# Substitutions in a nanobody against Thermotoga maritima glucokinase

Target, glucokinase (glk) from Thermotoga maritima: MPKLKLIGVDLGGTTFSVGLVSEDGKILKKVTRDTLVENGKEDVIRRIAETILEVSDGEEAPYVGIGSPGSIDRENGIVRFSPNFPDWHNVPLTDELAKRTGKKVFLENDANAFVLGEKWFGAGRGHDHIVALTLGTGIGGGVVTHGYLLTGRDGIGAELGHVVVEPNGPMCNCGTRGCLEAVASATAIRRFLREGYKKYHSSLVYKLAGSPEKADAKHLFDAARQGDRFALMIRDRVVDALARAVAGYIHIFNPEIVIIGGGISRAGEILFGPLREKVVDYIMPSFVGTYEVVASPLVEDAGILGAASIIKERIGG

Starting nanobody (VHH): EVQLVESGGGLVQPGGSLRLSCAASGFTFRWYDMYWVRQAPGKGLEWVSEISIDSGYTKYPDSVKGRFTISRDNAKNTLYLQMNSLRPEDTAVYYCAREWYDESSGEYTFDYRGQGTLVTVSS

Residues are numbered sequentially along each chain, not by an antibody scheme. The site on the target was largely helical and highly charged. One stretch contributed Glu195, Lys198, Lys199 and Tyr200, and another placed the hydrophobic Met233 among Arg229, Asp236, Arg237 and Asp240. Loops added Glu166, Pro167, Asn168 and Arg177.

All structures and binding effects here were computed rather than measured, so treat them as plausible guesses. Each mutant was built on, and compared with, the best design up to that point, called the template.

## 1. S52I, R98N and W100Q

Relative to the starting template, S52I, R98N and W100Q made the nanobody a poorer predicted binder. In CDR3, Arg98 had hydrogen-bonded to the backbone of target Asn168, and Trp100 had rested against target Arg177. Neither smaller replacement held a contact, while Ile52, like the serine, only grazed target Tyr200. Losing hold of the target's loops may have been the cost, but no single substitution could be blamed. The template was kept.

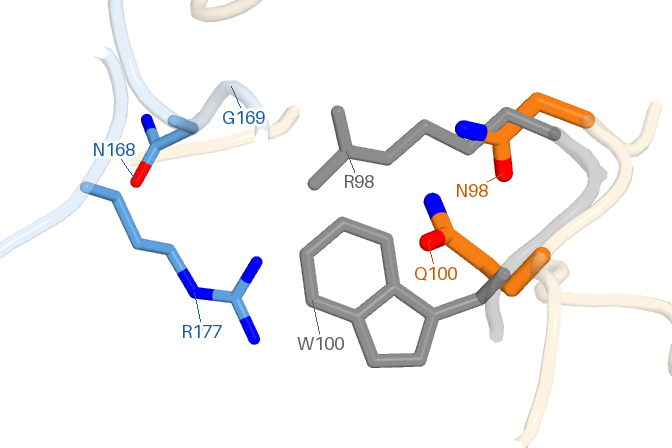
Binder substitutions W100Q and R98N, with old side chains in gray, new ones in orange, and target Asn168, Gly169 and Arg177 in blue. These views use one predicted model apiece and draw its polar contacts as dashes; some don't hold up in repeat predictions, and the text doesn't count them.

## 2. I53L

When I53L was introduced into the template, predicted binding was essentially unchanged. This CDR2 position lay against target Met233 with either side chain, suggesting that the methionine accepted differently branched aliphatic partners. The substitution was not carried forward.

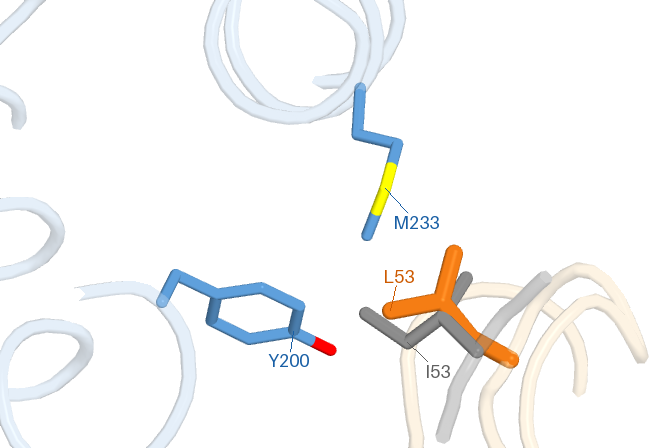
Binder substitution I53L with target Tyr200 and Met233.

## 3. Y57E, W100D and E103Y

The mutant carrying Y57E, W100D and E103Y showed slightly poorer computed binding. Binder position 57 traded packing against target Lys199 for a salt bridge to Arg229. Tyr103 lay against target Arg191 and Glu195 and hydrogen-bonded to the latter, where the glutamate had made only glancing contacts. Asp100 lost the tryptophan's contact with target Arg177. The gains apparently did not cover the losses, and the template stayed.

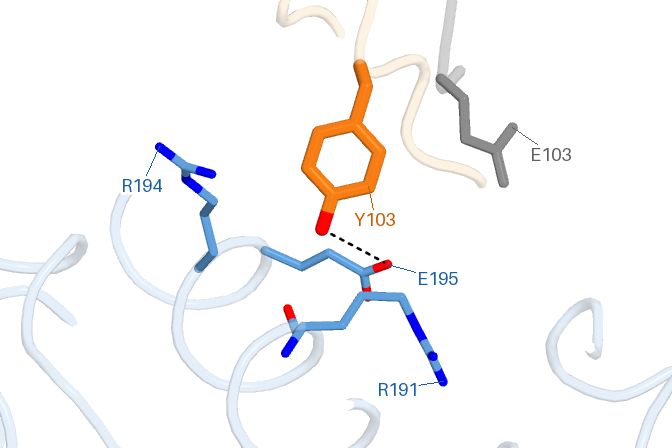
Binder substitution E103Y with target Arg191, Arg194 and Glu195, the old binder superimposed on the new pose.

## 4. W100E

In our computational screen, W100E was predicted to strengthen binding. The binder's tryptophan had packed against target Arg177, whereas the glutamate hardly reached it, so direct contact did not explain the gain. Electrostatics may have: binder Arg98 now sat close to Arg177, and a nearby carboxylate could ease the repulsion between them. This mutant became the template.

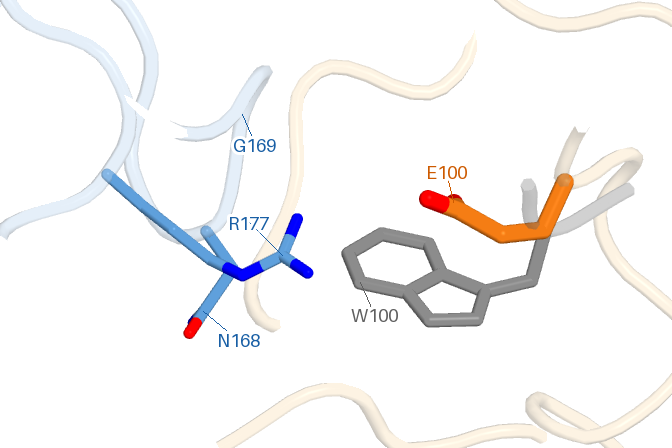
Binder substitution W100E with target Asn168, Gly169 and Arg177.

## 5. I53L and E100D

Compared with the template, I53L plus E100D gave a slightly poorer predicted binder. Leu53 kept the contact with target Met233, but Asp100 lost the faint one with target Arg177. The hydrogen bond from binder Tyr35 to target Lys199 also disappeared. Since I53L alone had been neutral earlier, suspicion fell on aspartate, which is one methylene shorter than glutamate. Neither substitution was kept.

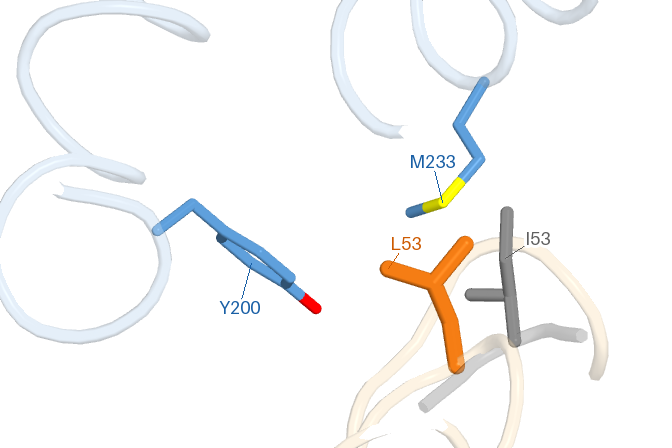
Binder substitution I53L beside target Tyr200 and Met233.

## 6. K59Y, P61A and E100D

When K59Y, P61A and E100D were introduced, modelled binding was weakened. Tyr59 in CDR2 brushed target Lys199, where the original lysine had held no contact, and framework position 61 made none as either proline or alanine. Asp100 again fell short of target Arg177. These small contact changes did not clearly account for the drop, and the template was retained.

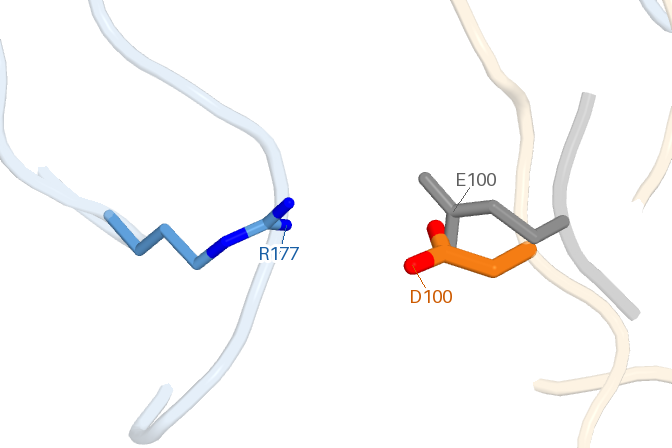
Binder substitution E100D with target Arg177.

## 7. T28I and I53V

The mutant with T28I and I53V showed slightly better predicted binding. In CDR1, Thr28 had only skimmed target Glu166 and Pro167, whereas isoleucine packed against both, although binder Trp31 lost its contact with Glu166. Val53 still met target Met233. A larger hydrophobic side chain suits a proline ring, making T28I a plausible contributor, but it was not tested alone. Both substitutions entered the template.

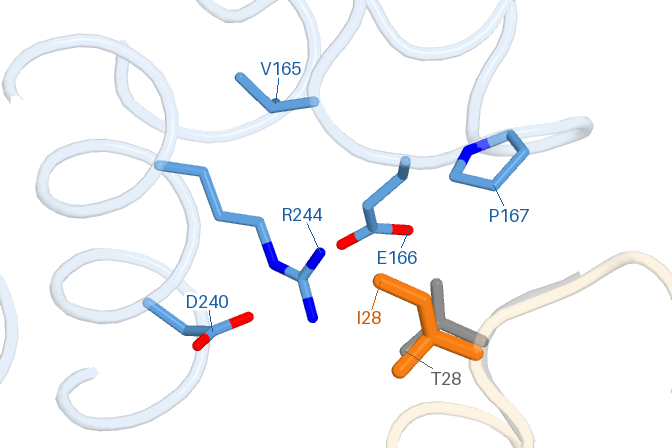
Binder substitution T28I with target Val165, Glu166, Pro167, Asp240 and Arg244.

## 8. S104E and Y112V

S104E with Y112V was predicted to leave binding about the same. CDR3 position 104 had no lasting target contact either way, and Val112 gave up the tyrosine's marginal one with target Arg177.

Elsewhere, binder Tyr35 and Tyr57 let go of target Lys199, and Glu100 lost the salt bridge to Arg177 that it made in this template. New packing may have compensated, with binder Asp54 meeting target Arg229 and binder Tyr108 meeting target Glu195 and Lys198. The template did not change.

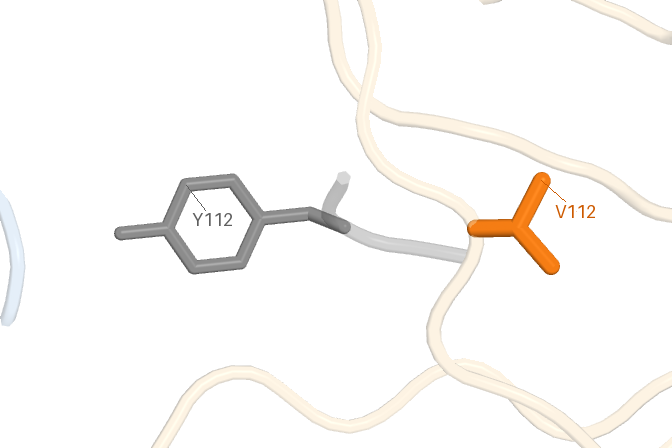
Binder substitution Y112V, with the old binder superimposed on the new pose and no target residue near enough to draw.

## 9. V53H and E100D

Relative to the template, V53H and E100D made the nanobody a far poorer predicted binder. His53 kept the valine's contact with target Met233 and added Tyr200, while Asp100 preserved the salt bridge to target Arg177, so lost contacts were no explanation. One inference is that a rigid, polar imidazole fitted badly where aliphatic side chains had been comfortable. E100D, present in milder setbacks earlier, may have contributed too. The mutant was dropped.

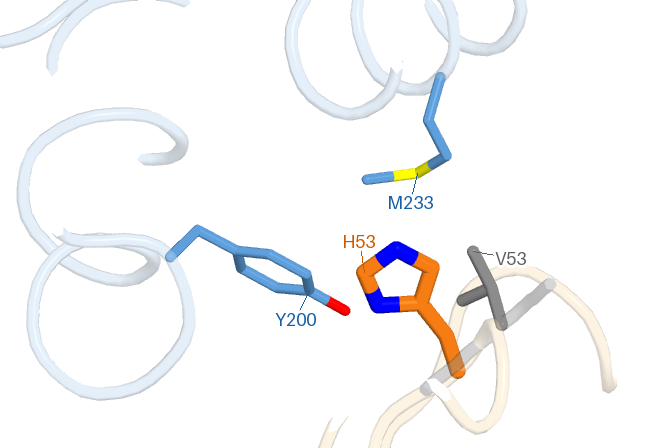
Binder substitution V53H with target Tyr200 and Met233.

## 10. S104E and S105T

With S104E and S105T introduced, computed binding was left essentially unchanged. Neither CDR3 position engaged the target before or after, which probably explained the tolerance. Nearby, binder Tyr108 gained packing against target Glu195 and Lys198, while binder Glu103 lost a salt bridge to target Arg194. Neither substitution was adopted.

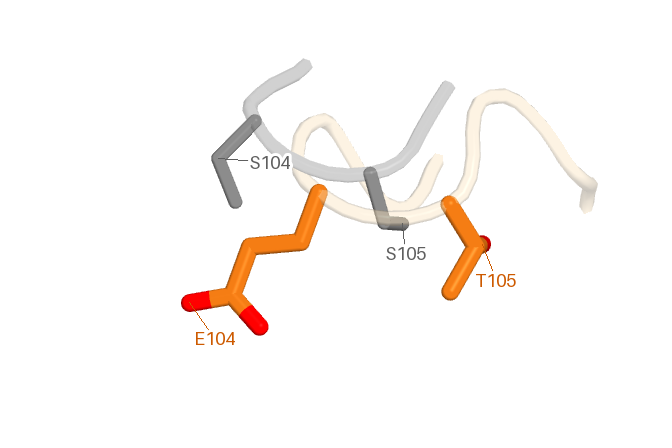
Binder substitutions S104E and S105T, with no target residue near enough to draw.

## 11. V53I, K59E and Y112H

The mutant combining V53I, K59E and Y112H showed about the same predicted binding. Isoleucine took over the valine's contact with target Met233, position 59 remained unengaged, and His112 lost the light touch on target Arg177. Binder Glu50 and Tyr57 parted from target Lys199, perhaps offset by Tyr108 settling against target Lys198. The template stood.

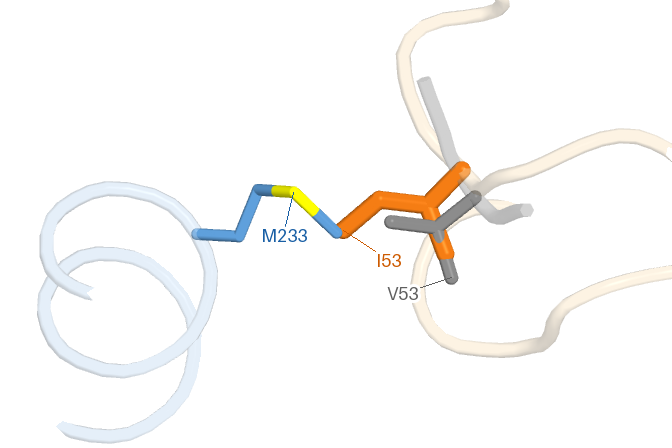
Binder substitution V53I with target Met233.

## 12. V53M, S105T and Y112V

In the screen, V53M, S105T and Y112V together were predicted to strengthen binding. Met53 packed against target Met233 as valine had, and neither Thr105 nor Val112 held a target contact. Binder Tyr108 gained packing against target Lys198, while the Tyr35 hydrogen bond to target Lys199 and the Glu100 salt bridge to target Arg177 were lost.

S105T and Y112V had each appeared in neutral mutants, hinting that the long, flexible methionine fitted the hydrophobic patch better. No mutant isolated it, however, so the gain belonged to the combination, which became the template.

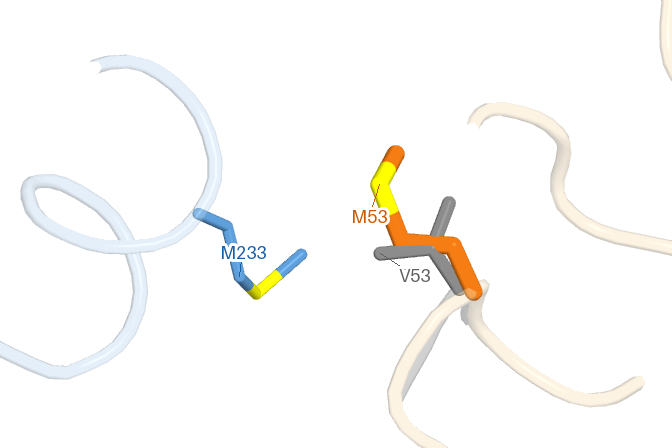
Binder substitution V53M with target Met233.

## 13. S55Q

Against the template, S55Q produced a roughly equivalent predicted binder. Ser55 in CDR2 had scarcely reached target Arg229, and glutamine made no lasting contact, so there was probably little to lose at this position. Binder Asp54 gained packing against Arg229, while binder Tyr32 lost a hydrogen bond to target Arg237. Serine was retained.

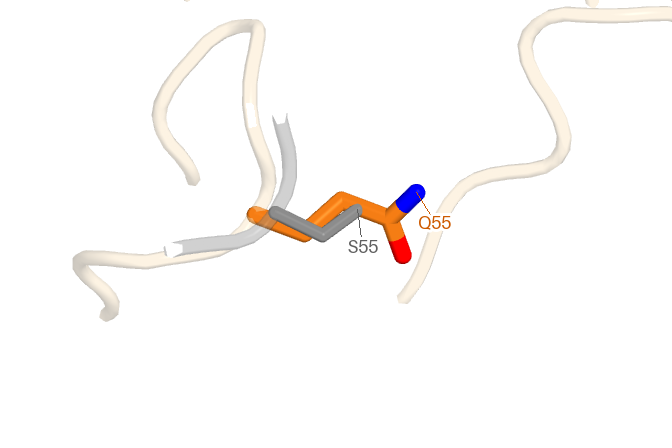
Binder substitution S55Q, with no target residue near enough to draw.

## 14. S52L

When S52L was introduced, predicted binding remained essentially unchanged. Leucine packed against target Tyr200, which serine had only grazed, and binder Tyr35 regained its hydrogen bond to target Lys199. In CDR1, however, Arg30 lost its salt bridge to target Asp240, along with an unfavorable approach to Arg244, and Tyr32 lost its bond to target Arg237. These changes may have cancelled out, and S52L was not kept.

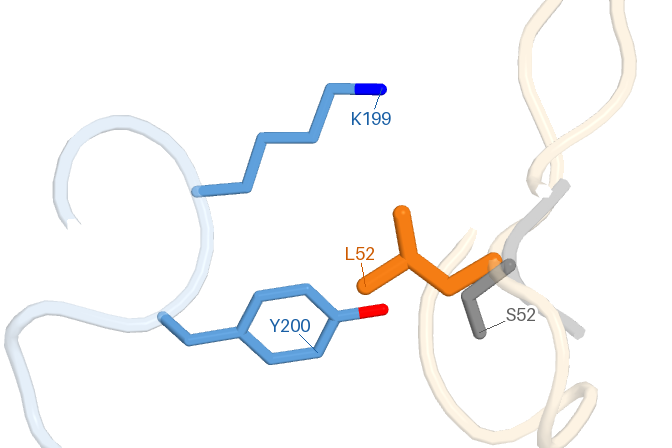
Binder substitution S52L with target Lys199 and Tyr200.

## What this target wants from a binder

The best design was mutant 12, which carried T28I, I53M, W100E, S105T and Y112V relative to the start. It was predicted to bind far better than the starting nanobody, and its interface was modelled with confidence.

Final sequence: EVQLVESGGGLVQPGGSLRLSCAASGFIFRWYDMYWVRQAPGKGLEWVSEISMDSGYTKYPDSVKGRFTISRDNAKNTLYLQMNSLRPEDTAVYYCAREEYDESTGEYTFDVRGQGTLVTVSS

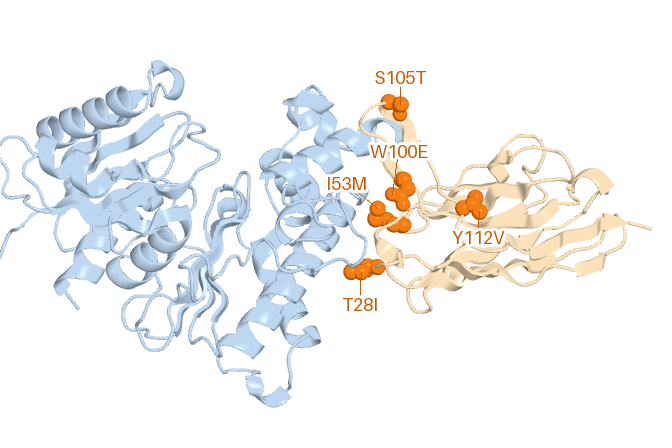
The final complex, with the target in pale blue, the binder in pale orange and side chains that differ from the start as orange spheres.

The predictions favored a binder that met the target's basic residues with acidic ones. Binder Asp33, Glu50 and Glu99 formed salt bridges to target Lys199, Asp54 to target Arg229, and Glu107 to target Lys198. Aromatic side chains covered the helices, with binder Trp31 against target Asp236, Arg237 and Asp240, Tyr101 against target Glu195, and Tyr108 against the two lysines. None of these binder positions was varied, so their importance was inferred from contacts alone.

Among the positions varied, the favored designs had isoleucine at 28 against target Glu166 and Pro167, arginine at 98 bonding to the backbone of target Asn168, and a nonpolar side chain at 53 against target Met233, methionine in the best case. Glutamate at 100, near target Arg177, was the only substitution predicted to help when tested alone.

The predictions argued against histidine at 53 and aspartate at 100, although both were tested only in combinations. Binder positions 55, 104, 105 and 112 had little contact with the target and appeared tolerant. Extra contact was no guarantee of better predicted binding: neither mutant that packed a new side chain against target Tyr200 improved on its template.